Substitutions in a minibinder against a rhodanese domain

The binder covered a surface of a rhodanese domain-containing protein from Pseudomonadota where a helix with exposed valine and isoleucine lay beside a loop and a second helix rich in positive charge. All structures were computer models, and effects on binding were predicted from them rather than measured.

Target sequence: MYFKKLGHILFFMMMMCFSVVSNAETVWIDVRSAVEHSIDNIEGDARISHDDIVAGVSEIFPDKNTDIRLYCRSGNRAGKAILALKDAGYTNVSNAGGINDARRERGLN

Starting binder, 75 residues: ESLFEKYFKELFGDDDPETKQLLEEMKQNEPDFLDYLKEGGFIDENDNVLVSEEELKKDAIEFMKKARAHYRKQQ

Structure prediction before any mutation:
């Protein structure tokens, strides 16, 4: 009797875990300086300067398949950060350009 | 005199003790200031100026205003 109930519970738990894993959200990272971010930012986004990007991302987002979009003032620092992240094994990183480009892509003002 | 010190002094002056203290605090941001200008297209990777002084000054002063505001938030 308990074995059959345990099997159903384990099956439902496995389905719940699978559903959570399948809902991957894009992580948006501002690679600008703290000065720039503190004055104007997209609320909720992480800020990790392009110089610290590998250390910061590996600590917070250890899954190297994490979908990461980077932005800065105009895209140049984001491009440098992408090269560093790819060298560190991140396979799903991309350049969103400047913060205003990131806002436009996300439908923000 | 670095570009940072030049435009800091132009915006905030350089003679009173509070301004000198602010300069010392904000000097930590000189690498970030240079990256900001580079990404704007105003200086190259070797810190050579690519635009007129008027254009460079306008952008540099915008960073200085942001940096001052940043330090006020940290209080």
């Amino acid at each position: 009797m308990y074995f059959k109930k345990l099997g159903h519970i384990l099956f439902f738990m496995m389905m719940m875990c699978f559903s959570v894993v399948s809902n991957a959200e894009t992580v948006w990272i501002d690679v600008r300086s703290a000065v720039e971010h503190s004055i104007d930012n997209i609320e909720g986004d992480a800020r990790i300067s392009h110089d610290d990007i590998v250390a910061g991302v590996s600590e917070i987002f250890p899954d190297k398949n994490t979908d990461i979009r980077l932005y800065c003032r105009s895209g140049n620092r984001a491009g440098k950060a992408i090269l560093a992240l790819k060298d560190a094994g991140y396979t799903n990183v991309s350049n969103a350009g400047g913060i205003n480009d990131a806002r436009r892509e996300r439908g923000l003002n | 005199e670095s570009l940072f010190e030049k435009y800091f002094k132009e915006l905030f002056g350089d003679d009173d003790p509070e301004t000198k203290q602010l300069l010392e605090e904000m000097k930590q941001n000189e690498p970030d200031f240079l990256d900001y200008l580079k990404e704007g297209g105003f200086i190259d990777e070797n810190d050579n100026v690519l635009v007129s002084e008027e254009e460079l000054k306008k952008d540099a002063i915008e960073f200085m205003k942001k940096a001052r505001a940043h330090y006020r938030k940290q209080q």

The binder's second helix reached across target C72 to R77, while its third lay against target A34 to I39. Every substitution below was made in the binder, on the running best.

1. F63->W was predicted to make the binder bind the target far worse. F63, in the third helix, had rested against target V35. The variant could not be placed reliably, so crowding by the larger ring was only a possible explanation.

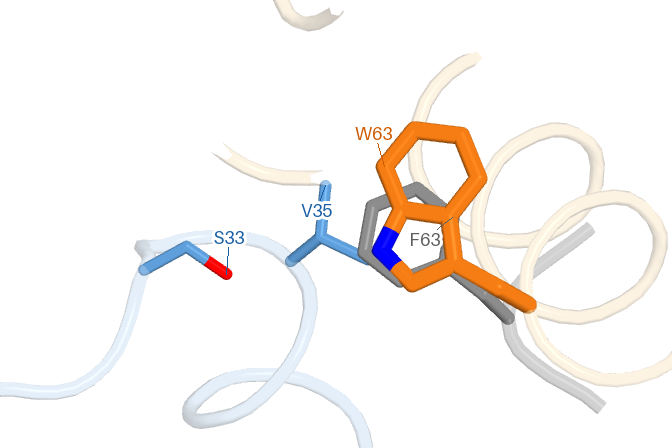
F63->W, with the old side chain gray, the new one orange, and target S33 and V35 blue. Throughout, dashed lines are the polar contacts of just the one model drawn; the discussion ignores those that don't recur across predictions.

2. E39->M/H70->W strongly disfavored binding in the prediction. Binder E39 had hydrogen-bonded to the target backbone from R73 to R77 and formed a salt bridge with R77, while binder H70 had hydrogen-bonded to target S38. No dependable pose emerged. Methionine cannot replace a carboxylate's polar bonds, but neither substitution was tested alone.

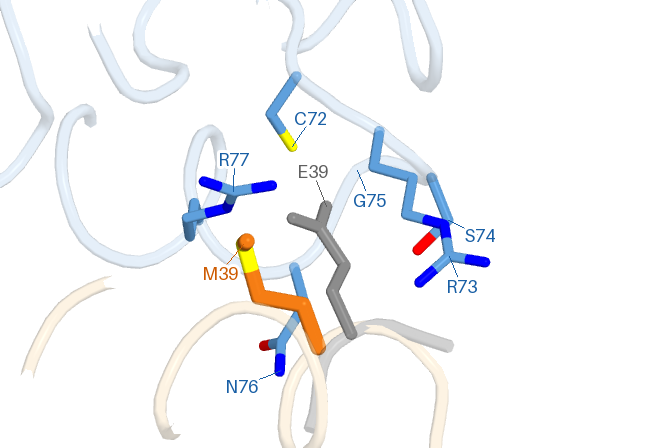
E39->M overlaid on the earlier pose, beside target C72 to R77.

3. For the D35->Q variant, expected binding was far weaker than the running best's. D35, in the second helix, sat near target D51, so removing its charge might have eased repulsion. Yet the variant had no clear placement, and the earlier contacts did not explain why.

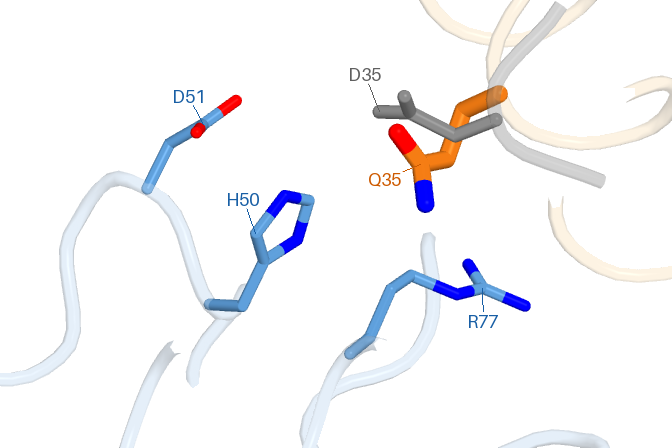
D35->Q overlaid on the earlier pose, near target H50, D51 and R77.

4. D35->E/F42->L made modelled binding far worse. The longer E35 reached target H50 and R77 and paired with target K80. However, loop position 42 lost its faint contact with target R73, and binder E39 lost its hydrogen bond to the backbone of target R77. The new contacts evidently did not compensate, though either substitution could have been responsible.

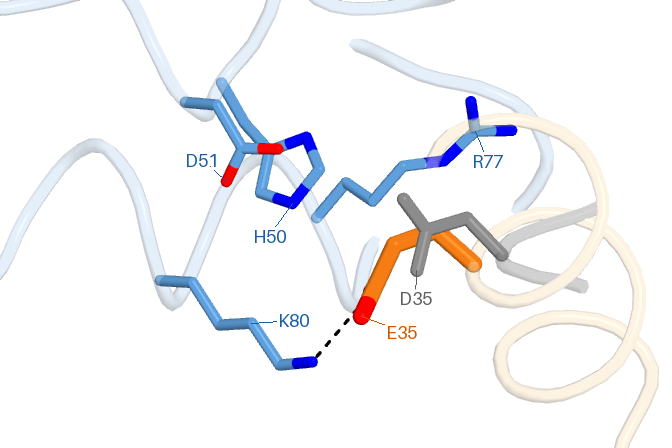
D35->E with target H50, D51, R77 and K80.

5. E39->D favored predicted binding, and this variant became the running best. The shorter acid kept the salt bridge with target R77 and hydrogen bonds to target R73, S74 and N76, while binder D35 gained contact with target H50. Some backbone bonds disappeared, so the benefit may have come from a closer fit against the loop.

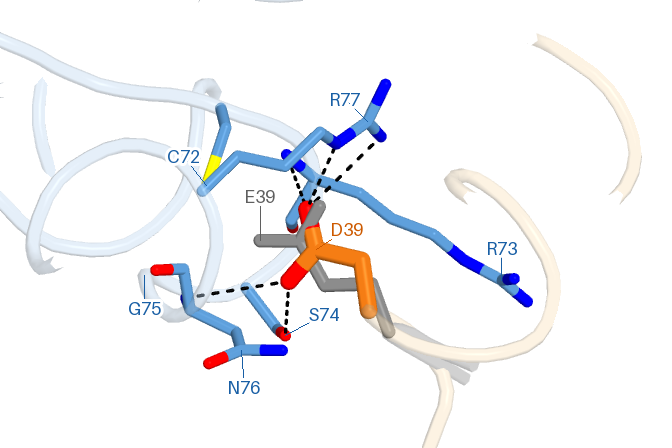
E39->D beside target C72 to R77.

6. With D39->R, binding was expected to be much weaker than the running best's. No trustworthy pose was found. A long, positive side chain had replaced the acid facing target R73 and R77, probably adding both repulsion and crowding.

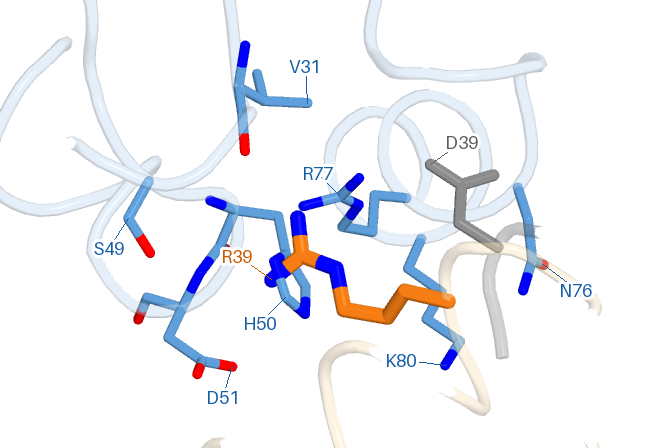
D39->R overlaid on the earlier pose, near target H50, D51, N76, R77 and K80.

7. D35->K was computed to make the binder bind far worse. D35 had touched target H50, and lysine might have paired with nearby target D51, but the variant's placement was uncertain. Repulsion from target R77 and K80 was conceivable, although it would not explain the result with neutral glutamine.

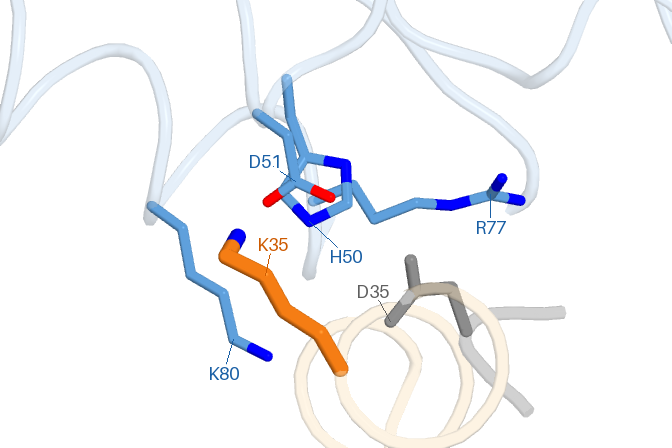
D35->K overlaid on the earlier pose, near target H50, D51, R77 and K80.

8. D39->N/K66->L heavily disfavored modelled binding, leaving no reliable pose. Asparagine resembles aspartate in shape but cannot form its salt bridge with target R77. That was a plausible cause, although the simultaneous replacement of K66, which had lain against target I39, prevented a clean assignment.

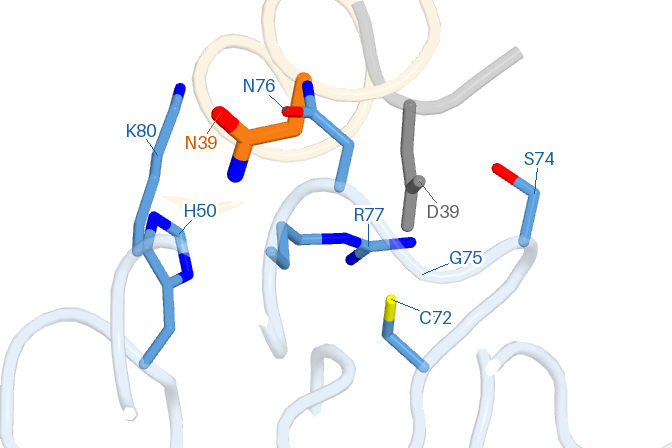
D39->N overlaid on the earlier pose, near target C72, S74, G75, N76 and R77.

9. For A67->Y, predicted binding fell far below the running best's. Like alanine, this third-helix tyrosine touched target V35, but binder F63 no longer did. Binder D35 and D39 also lost packing against target H50 and N76, respectively, suggesting that the bulky ring had shifted the binder.

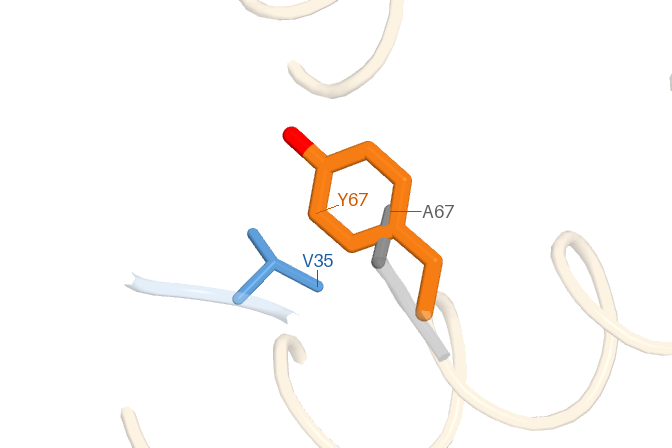
A67->Y next to target V35.

10. D59->K made predicted binding much worse. D59, in the third helix, had formed a salt bridge with target R73. The variant could not be positioned with confidence, and reversing the charge had probably turned attraction into repulsion.

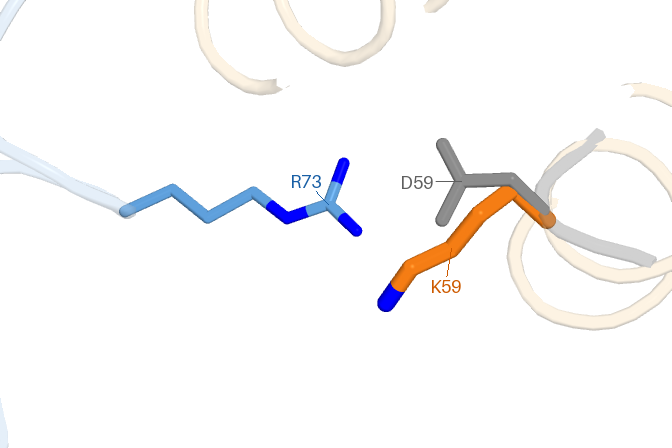
D59->K overlaid on the earlier pose, with target R73.

11. K66->M favored binding in the model and was carried forward alongside D39. Both side chains lay against target I39 from the third helix. Methionine offers similar reach without a charge, which probably suited that nonpolar neighbor better.

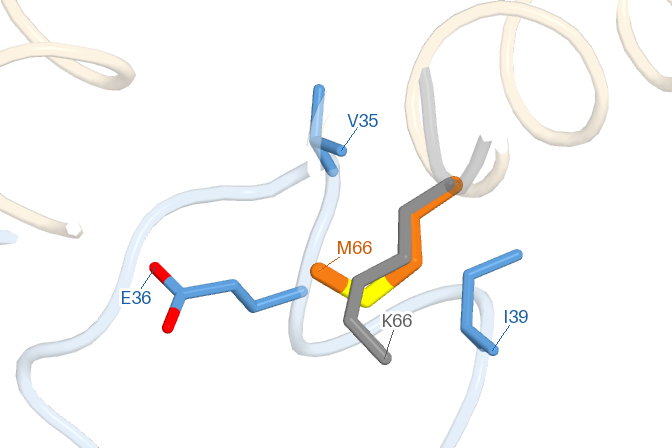
K66->M with target V35, E36 and I39.

12. The D39->T variant was expected to bind far more weakly than the running best, and it yielded no credible pose. Threonine can form hydrogen bonds, but it is neutral and branched. It presumably could not reproduce aspartate's combined hold on the target's loop backbone and R77.

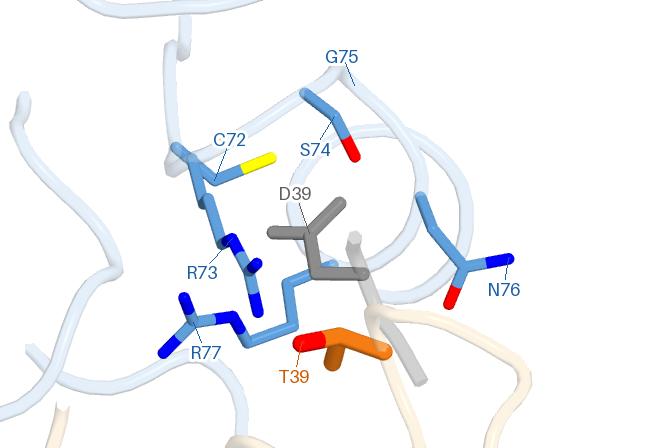
D39->T beside target C72 to R77.

13. G40->I/F42->Y was predicted to make the binder bind far worse. G40, in the second helix, and F42, in the following loop, had only grazed target R73. Isoleucine may not have fitted where glycine did, but with an uncertain pose and paired substitutions, the cause remained open.

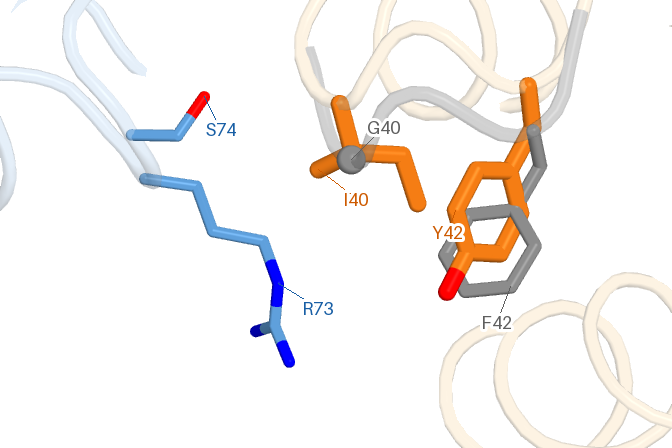
G40->I/F42->Y with target R73 and S74.

14. E45->R strongly disfavored computed binding. The loop glutamate had formed a salt bridge with target K80, whereas arginine found no lasting partner. Binder D35 exchanged packing on target H50 for a hydrogen bond, and binder D39 lost packing against target N76. Losing the charge pair was the simplest explanation.

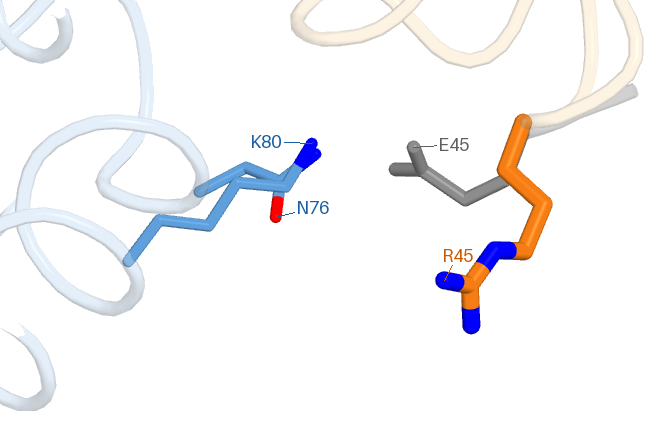
E45->R with target N76 and K80.

15. For N29->Y/F42->D, expected binding was stronger than the running best's, and both substitutions were kept. Y29, in the second helix, settled against target V35, which asparagine had only brushed. D42 turned a marginal contact with target R73 into a salt bridge. Binder D39 lost hydrogen bonds with target S74 but gained one to the backbone of target G75. Either substitution, or both, could have supplied the benefit.

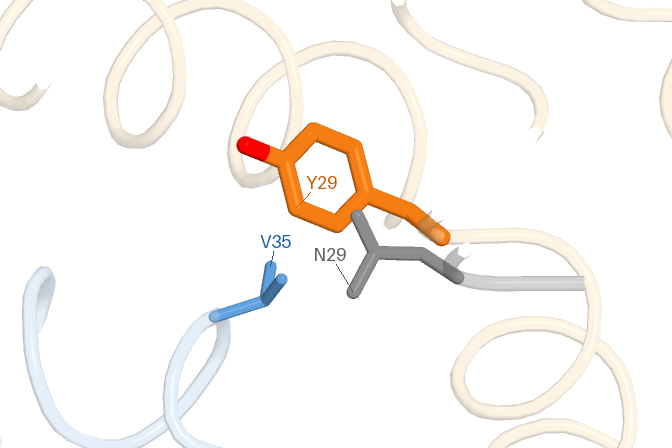
N29->Y next to target V35.

16. F63->W/M66->K made modelled binding worse, so the running best stood. W63 still met target V35, while K66 touched target I39 but lacked methionine's contact with target E36. Variants 1 and 11 suggested that each substitution was unfavorable, although their shares here could not be separated.

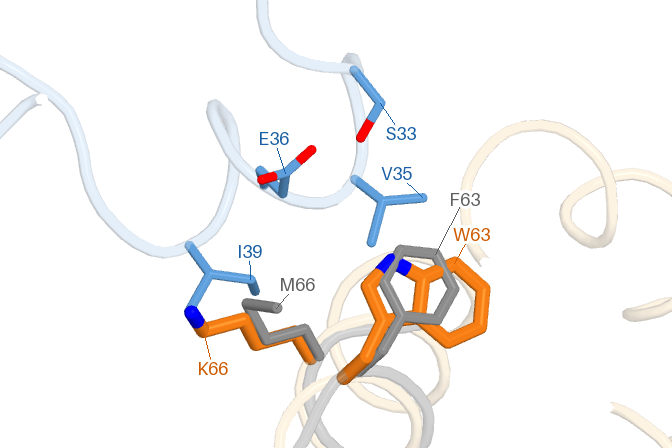
F63->W/M66->K with target S33, V35, E36 and I39.

The best design overall was variant 15, which carried N29->Y/E39->D/F42->D/K66->M. It was predicted to bind far better than the start, with a confidently modelled interface.

Final sequence: ESLFEKYFKELFGDDDPETKQLLEEMKQYEPDFLDYLKDGGDIDENDNVLVSEEELKKDAIEFMKMARAHYRKQQ

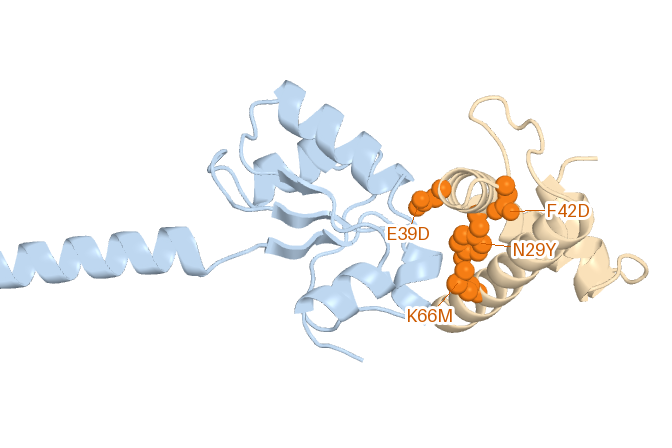
The final complex, with the target pale blue, the binder pale orange, and side chains that differ from the start as orange spheres.

The predictions favored a binder that met the target's basic patch with acids. Binder D39 was central, bonding to the target backbone from R73 to N76 and pairing with target R77. Glutamate served less well there, and every variant without an acid at that position fared far worse. Around it, binder D59 and D42 paired with target R73, and binder E45 with target K80. Aspartate also remained the preferred residue at binder position 35, despite its negatively charged neighbor on the target.

On the target's nonpolar patch, the predictions favored binder F63 against V35 and binder M66 against I39. Binder Y29 added packing on target V35, though it was tested only together with D42. Binder Y36 against target R73, and binder H70 against target S38, persisted without being tested individually. The changes to avoid were positive charges at binder positions 35, 39, 45 and 59, and extra bulk at 63 or 67.